# Nanobody replacements against bovine mitochondrial thioredoxin

A tryptophan just ahead of the active-site cysteines marked this site on the thioredoxin domain of bovine mitochondrial thioredoxin. All structures and outcomes here came from a prediction model, not from measurement, and real binding may differ.

Target sequence: TFNIQDGPDFQDRVVNSETPVVVDFHAQWCGPCKILGPRLEKVVAKQHGKVVMAKVDIDDHTDLALEYEVSAVPTVLAMKNGDVVDKFVGIKDEDQLEAFLKKLIG

Starting nanobody: QLQLVESGGGLVQAGGSMRLSCAASGFISDEFAGWHRQAPGKQRELVAKIVGEKTTWDDSVKGRFTISRDNTKNTVYLQMNSLKVEDTAVYYCAAFLDSPEYYAIYWGQGTQVTVSS

Co-folded model of the target and the binder:
Amino acid sequence: TFNIQDGPDFQDRVVNSETPVVVDFHAQWCGPCKILGPRLEKVVAKQHGKVVMAKVDIDDHTDLALEYEVSAVPTVLAMKNGDVVDKFVGIKDEDQLEAFLKKLIG
Amino acid sequence: QLQLVESGGGLVQAGGSMRLSCAASGFISDEFAGWHRQAPGKQRELVAKIVGEKTTWDDSVKGRFTISRDNTKNTVYLQMNSLKVEDTAVYYCAAFLDSPEYYAIYWGQGTQVTVSS
Repeated sequence: TFNIQDGPDFQDRVVNSETPVVVDFHAQWCGPCKILGPRLEKVVAKQHGKVVMAKVDIDDHTDLALEYEVSAVPTVLAMKNGDVVDKFVGIKDEDQLEAFLKKLIG
Repeated sequence: QLQLVESGGGLVQAGGSMRLSCAASGFISDEFAGWHRQAPGKQRELVAKIVGEKTTWDDSVKGRFTISRDNTKNTVYLQMNSLKVEDTAVYYCAAFLDSPEYYAIYWGQGTQVTVSS
């Protein structure tokens, strides 16, 4: 799991990633984000590197949130080969997160 | 439906001051309020925010701009002092409507601030 630092960082580590990426758009003041983040991180760790998790703080990266039409936090994007292939908004339980990741990984 | 309306923008000479207001038409979360701006040809950027009772600013405006809010009026303010030509931009306020599962982000329509030399 890694925090996006700037636009070039996002381009390199998410858009150009050879591994599918789940992108967690969050904010430090967002209560639901504090619940989802650790839960998603736990489920991603179970995939043994088949998917990576990137975190984008919307206060620091408003441009990315606007670009990807993120209108709520938390929002999680599933990205593969530079494309958004799925997304969800809000808290999900571990079973829902496992299903979400399974669709992404295959 | 929640709407955010910015006001107070306009033309001002460099070195001058201006106060922007953002009025919400309904209840908004008191955890976050922020002001962003978008200069011509640039991407929208955060200018100042309030998180709880803590305020933070972009380095380019620190010491010159002050964000505040009046929760009794559902209004967020941006006091801009010592304005520079590079502060010229459309200024947007952001607020959130919270729920148990997520916080929805709402933007105002924007107000133009033009700083002339």

Numbering ran sequentially along each chain, not by an antibody scheme, and residues belong to the nanobody unless marked as the target's. Initially, Phe32, Val51, Phe96 and Tyr103 surrounded that tryptophan, target Trp29. CDR3 formed backbone hydrogen bonds with target loops, while the framework met helical target residues Thr62, Asp63 and Leu66.

## Tyrosine 102 to isoleucine

Changing tyrosine 102 to isoleucine gave a poorer predicted binder than the start. In CDR3, the ring had rested against target Val89. The mutant could not be placed reliably, suggesting that a branched aliphatic side chain was no substitute for the ring.

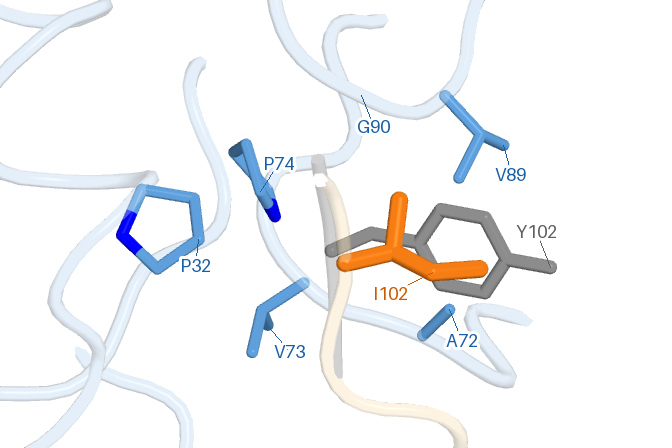
Tyrosine 102 (gray) to isoleucine (orange), with target residues in blue, including Ala72 and Val89. Throughout, dashed lines are the polar contacts of just the one model drawn; only those that persist from model to model count as bonds in the text.

## Lysine 49 to tyrosine

The lysine 49 to tyrosine mutant was inferior to the start by the score. Lys49 in CDR2 had formed a salt bridge with target Asp59, which a neutral ring cannot reproduce. That loss may explain why no dependable pose emerged.

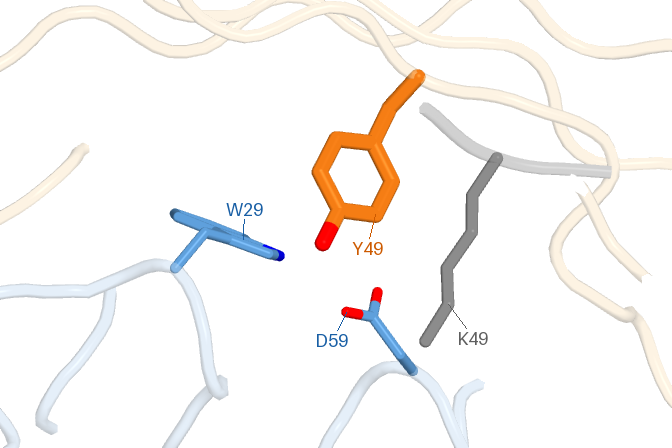
Lysine 49 to tyrosine beside target Trp29 and Asp59.

## Proline 100 to tryptophan

Proline 100 to tryptophan was predicted to weaken binding. This CDR3 proline had only grazed target Pro32 and Ile91, yet the mutant's placement was uncertain. Perhaps proline's rigidity shaped the loop, or tryptophan was too bulky.

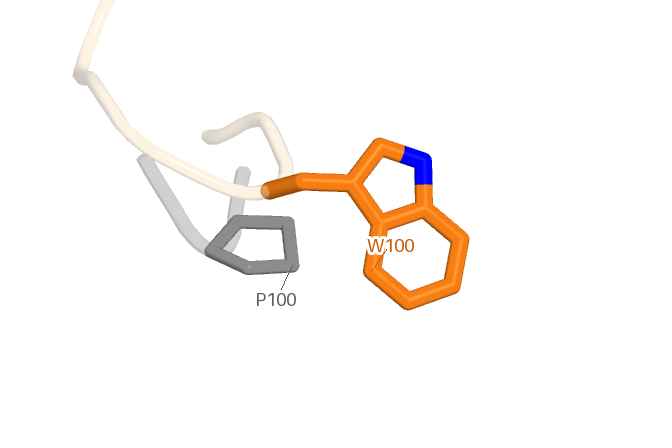
Proline 100 to tryptophan, with no target residue near enough to show.

## Glutamate 31 to serine and serine 99 to tyrosine

Together, glutamate 31 to serine and serine 99 to tyrosine made a better predicted binder, which became the best design so far. Position 31 in CDR1 had no stable target contact before or after, and Tyr99 in CDR3 lost serine's glancing contact with target Pro32. Elsewhere, Glu101 gained packing against target Ile91, while Val51 left target Trp29. These shifts did not clearly explain the gain.

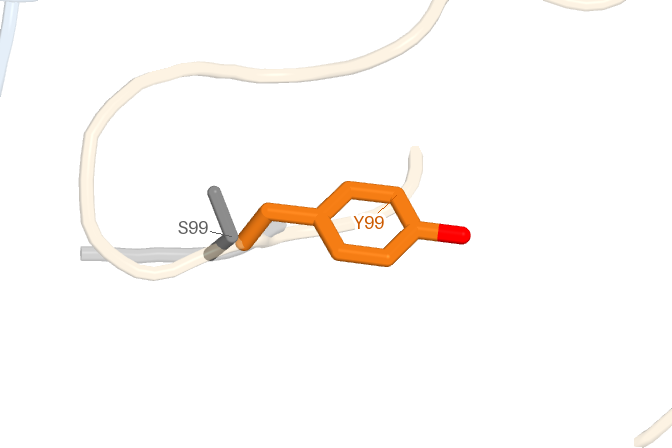
Serine 99 to tyrosine, with no target residue within drawing range.

## Phenylalanine 32 to tyrosine and tyrosine 102 to glycine

Combining phenylalanine 32 to tyrosine with tyrosine 102 to glycine was far inferior by the score to the best design so far. Phe32 in CDR1 had touched target Trp29, and Tyr102 target Ala72 and Val89. No reliable pose remained. Glycine probably removed packing and loosened the loop, although neither replacement was tested alone.

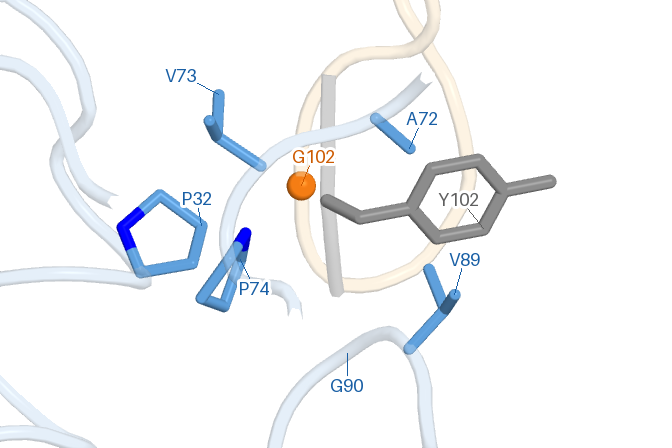
Tyrosine 102 to glycine near target Ala72, Pro74 and Val89.

## Glutamate 101 to valine and isoleucine 105 to aspartate

A much poorer predicted binder resulted from glutamate 101 to valine plus isoleucine 105 to aspartate. These CDR3 residues had supplied backbone hydrogen bonds and packing, Glu101 at target Ile91 and Ile105 around target Ser71. The mutant had no trustworthy placement, possibly because aspartate put a charge where a nonpolar side chain had fitted.

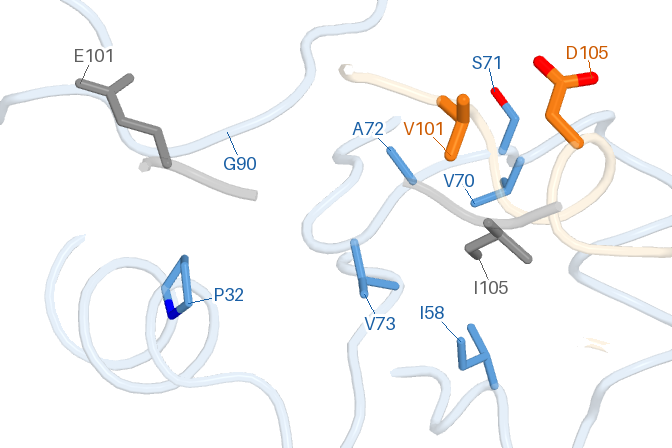
Isoleucine 105 to aspartate and glutamate 101 to valine, overlaid on the earlier pose near target Ser71, Ala72 and Gly90.

## Lysine 54 to glutamate and tryptophan 57 to tyrosine

Lysine 54 to glutamate with tryptophan 57 to tyrosine was predicted to strengthen binding greatly, and both were carried forward. Neither CDR2 position touched the target consistently, before or after. However, contacts seen in the starting design returned: Leu46 with target Asp59, Val51 with target Trp29, and Phe96 with target Ile58. The benefit may have been indirect and could not be assigned to either replacement.

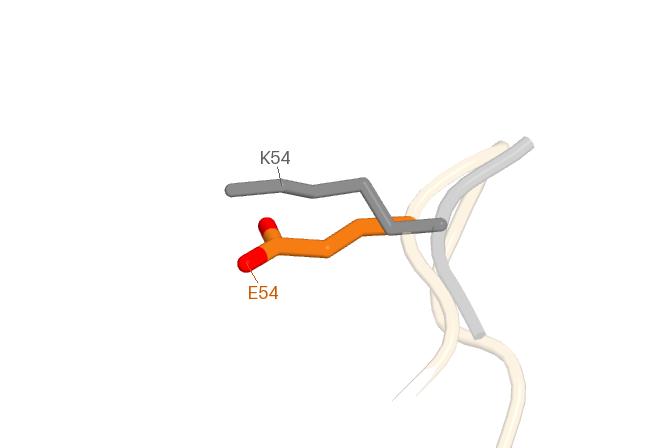
Lysine 54 to glutamate, with no target residue close enough to appear.

## Glutamate 101 to isoleucine and tyrosine 103 to valine

The mutant carrying glutamate 101 to isoleucine and tyrosine 103 to valine was inferior by the score to the best design so far. Both CDR3 positions kept their backbone bonds, to target Ile91 and Val73 respectively. Val103 still touched target Trp29 and Cys30 but no longer reached target Pro32, and Phe96 lost target Ile58. Valine may have been too short for this surface.

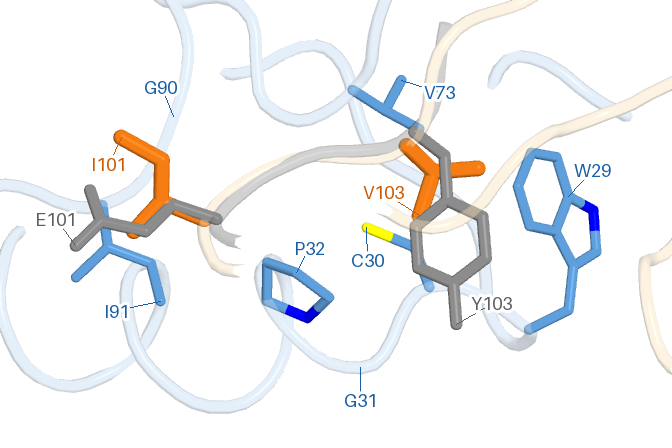
Tyrosine 103 to valine and glutamate 101 to isoleucine, with target Trp29, Pro32 and Ile91.

## Isoleucine 105 to serine

Predicted binding weakened sharply with isoleucine 105 to serine. Isoleucine had lain against target Ser71 and bonded to its backbone, whereas the mutant found no convincing pose. Serine offers the same backbone groups, so the missing hydrophobic bulk was the likely cause.

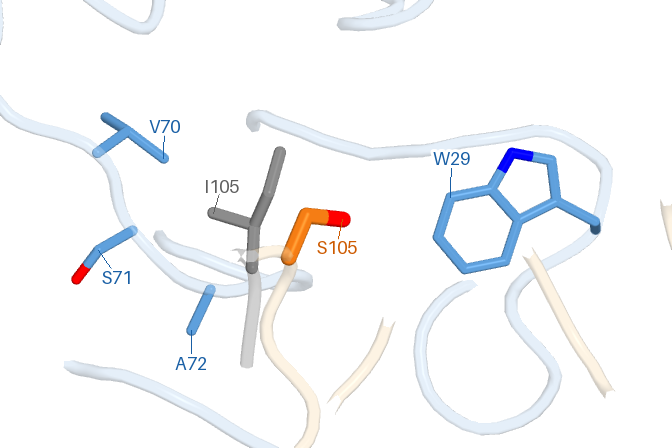
Isoleucine 105 to serine, superimposed on the earlier pose beside target Ser71 and Ala72.

## Alanine 104 to phenylalanine

Alanine 104 to phenylalanine produced a far poorer predicted binder. The CDR3 alanine had just brushed target Ser71 and Ala72. Phenylalanine packed against target Ala72, but Tyr102 lost its own contact there, suggesting that the added ring disturbed the loop's fit.

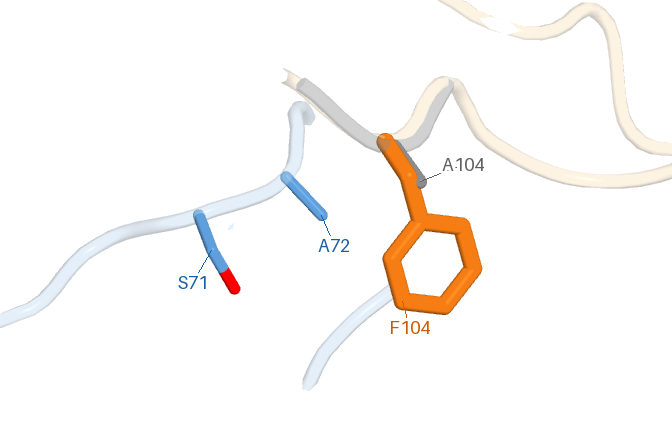
Alanine 104 to phenylalanine next to target Ser71 and Ala72.

## Glutamate 101 to aspartate and tyrosine 103 to proline

By the score, glutamate 101 to aspartate with tyrosine 103 to proline was greatly inferior. The nanobody adopted a different pose: Asp101 made a backbone hydrogen bond with target Lys92 instead of Ile91, and Pro103 merely skimmed target Gly90 and Ile91. Proline lacks both an aromatic ring and an amide hydrogen, which plausibly cost the packing around target Trp29 and the bond to target Val73.

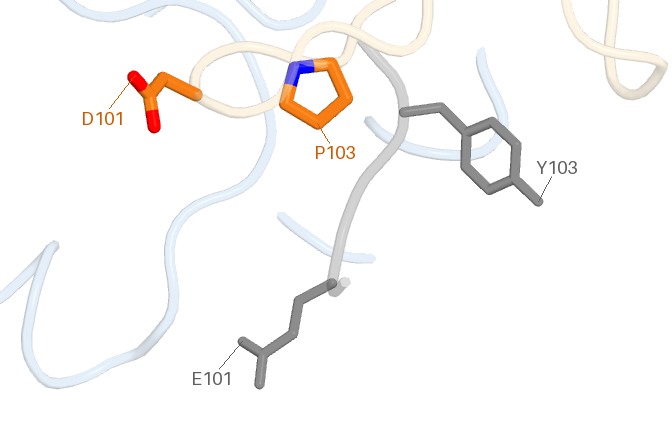
Tyrosine 103 to proline and glutamate 101 to aspartate, with the old binder overlaid on the new pose and no target residue in range.

## Phenylalanine 32 to leucine and glutamate 101 to methionine

Pairing phenylalanine 32 to leucine with glutamate 101 to methionine was predicted to weaken binding. Both positions kept their partners, target Trp29 and Ile91 respectively. Lys49 gained contact with target Trp29, but Val51 lost it and Phe96 lost target Ile58, hinting at a less favorable fit around the tryptophan.

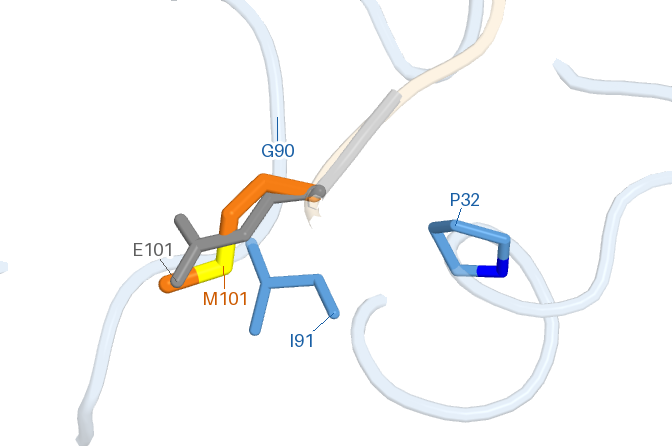
Glutamate 101 to methionine near target Pro32, Gly90 and Ile91.

## Phenylalanine 32 to tyrosine and glutamate 101 to aspartate

Phenylalanine 32 to tyrosine plus glutamate 101 to aspartate left predicted binding about the same, and neither was kept. Tyr32 stayed against target Trp29 and added a hydrogen bond to target Asp59. Asp101 still touched target Ile91 but lost the backbone bond. The gain and loss may have cancelled.

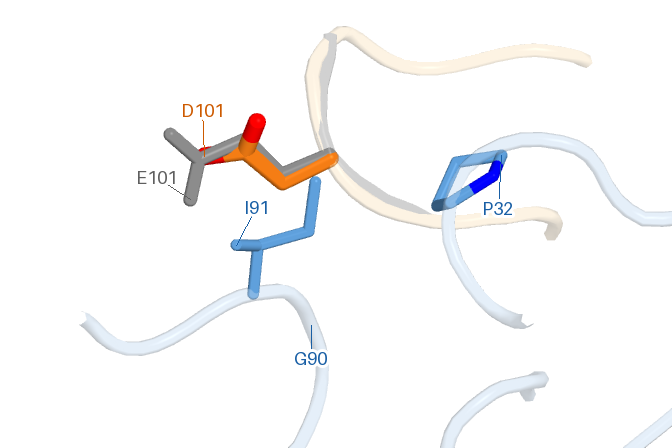
Glutamate 101 to aspartate beside target Pro32, Gly90 and Ile91.

## Tyrosine 103 to phenylalanine

The tyrosine 103 to phenylalanine mutant was a poorer predicted binder. Its ring still covered target Trp29, Cys30 and Pro32, and the backbone bond to target Val73 persisted. The contacts did not explain why removing the hydroxyl mattered.

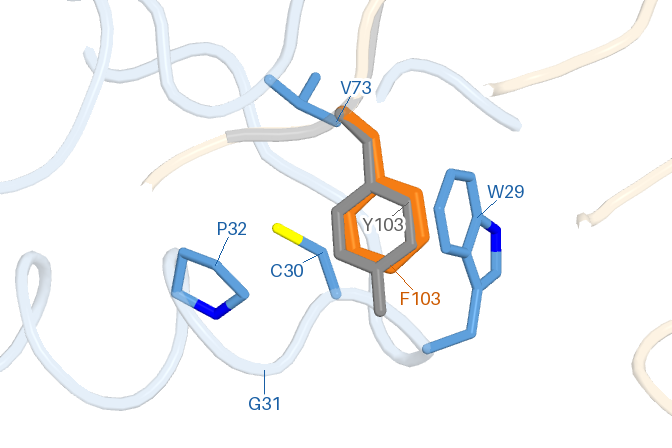
Tyrosine 103 to phenylalanine among target Trp29, Cys30, Pro32 and Val73.

## Phenylalanine 96 to valine and tyrosine 102 to proline

With phenylalanine 96 to valine and tyrosine 102 to proline, the mutant was far inferior by the score. Phe96 in CDR3 had contacted target Trp29 and Ile58, and Tyr102 target Ala72 and Val89. No credible pose remained, which could have reflected lost packing or proline's constraint on the backbone.

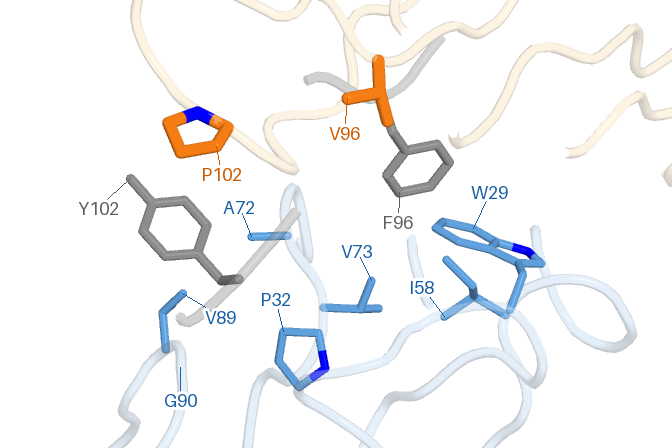
Tyrosine 102 to proline and phenylalanine 96 to valine, laid over the earlier pose near target Trp29, Ile58 and Val89.

## Phenylalanine 96 to valine

Alone, phenylalanine 96 to valine was far superior by the score and joined the best design so far. Valine kept contact with target Trp29 and gave up target Ile58, while Ile105 gained packing against target Val73. The smaller side chain may have let CDR3 settle more closely. This also pointed to Pro102 as the liability in the preceding mutant.

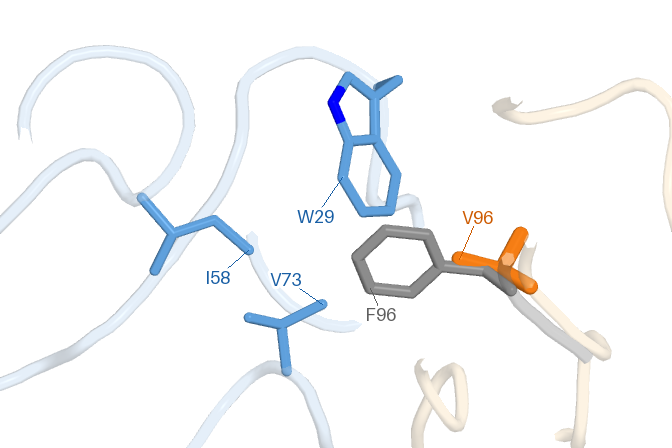
Phenylalanine 96 to valine with target Trp29, Ile58 and Val73.

## Glutamate 101 to tyrosine and tyrosine 103 to leucine

Glutamate 101 to tyrosine with tyrosine 103 to leucine scored about level with the best design so far and was not adopted. Tyr101 preserved the packing and backbone bond at target Ile91. Leu103 lost a hydrogen bond to the backbone of target Gly31 but retained the other contacts, so leucine apparently had enough reach in this pairing.

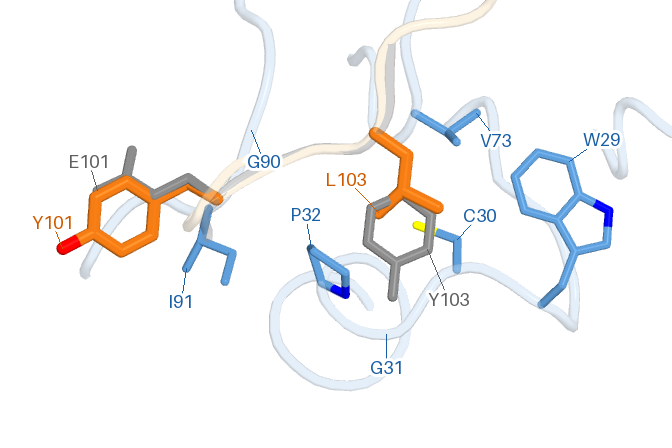
Tyrosine 103 to leucine and glutamate 101 to tyrosine near target Trp29, Gly31, Pro32 and Ile91.

## The final design and what the target favored

The best design overall, a far better predicted binder than the start, carried glutamate 31 to serine, lysine 54 to glutamate, tryptophan 57 to tyrosine, phenylalanine 96 to valine and serine 99 to tyrosine. Its interface was modelled with confidence.

Final sequence: QLQLVESGGGLVQAGGSMRLSCAASGFISDSFAGWHRQAPGKQRELVAKIVGEETTYDDSVKGRFTISRDNTKNTVYLQMNSLKVEDTAVYYCAAVLDYPEYYAIYWGQGTQVTVSS

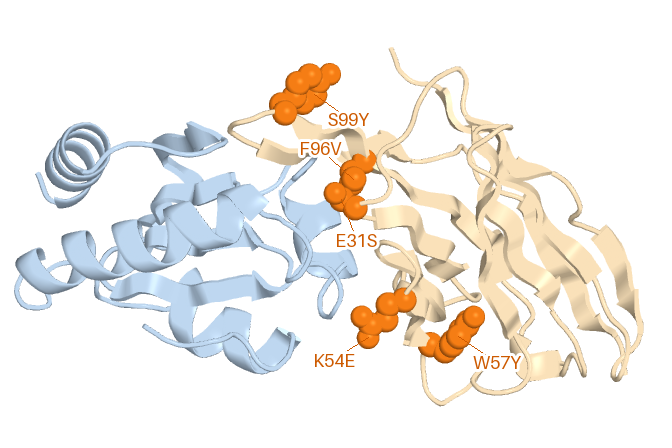
The final complex, with the target pale blue, the nanobody pale orange and side chains differing from the start as orange spheres.

The predictions favored a CDR3 whose backbone at 101, 103 and 105 bonded to target Ile91, Val73 and Ser71 respectively. They preferred tyrosine at 102, a small residue at 104 and hydrophobic isoleucine at 105, while position 101 kept its contacts with several side chains. Around target Trp29, they favored nonpolar packing from Phe32, Val51, a compact Val96 and Tyr103, although tyrosine at 32 and leucine at 103 were each tolerated in one pairing. Lys49 supplied a positive charge for target Asp59, and framework His36, Gln43, Arg44 and Trp107 covered the target helix.

The predictions disfavored losing that salt bridge, tryptophan at 100, bulk at 104 and a small polar residue at 105, as well as mutants with glycine or isoleucine at 102 or proline at 102 or 103.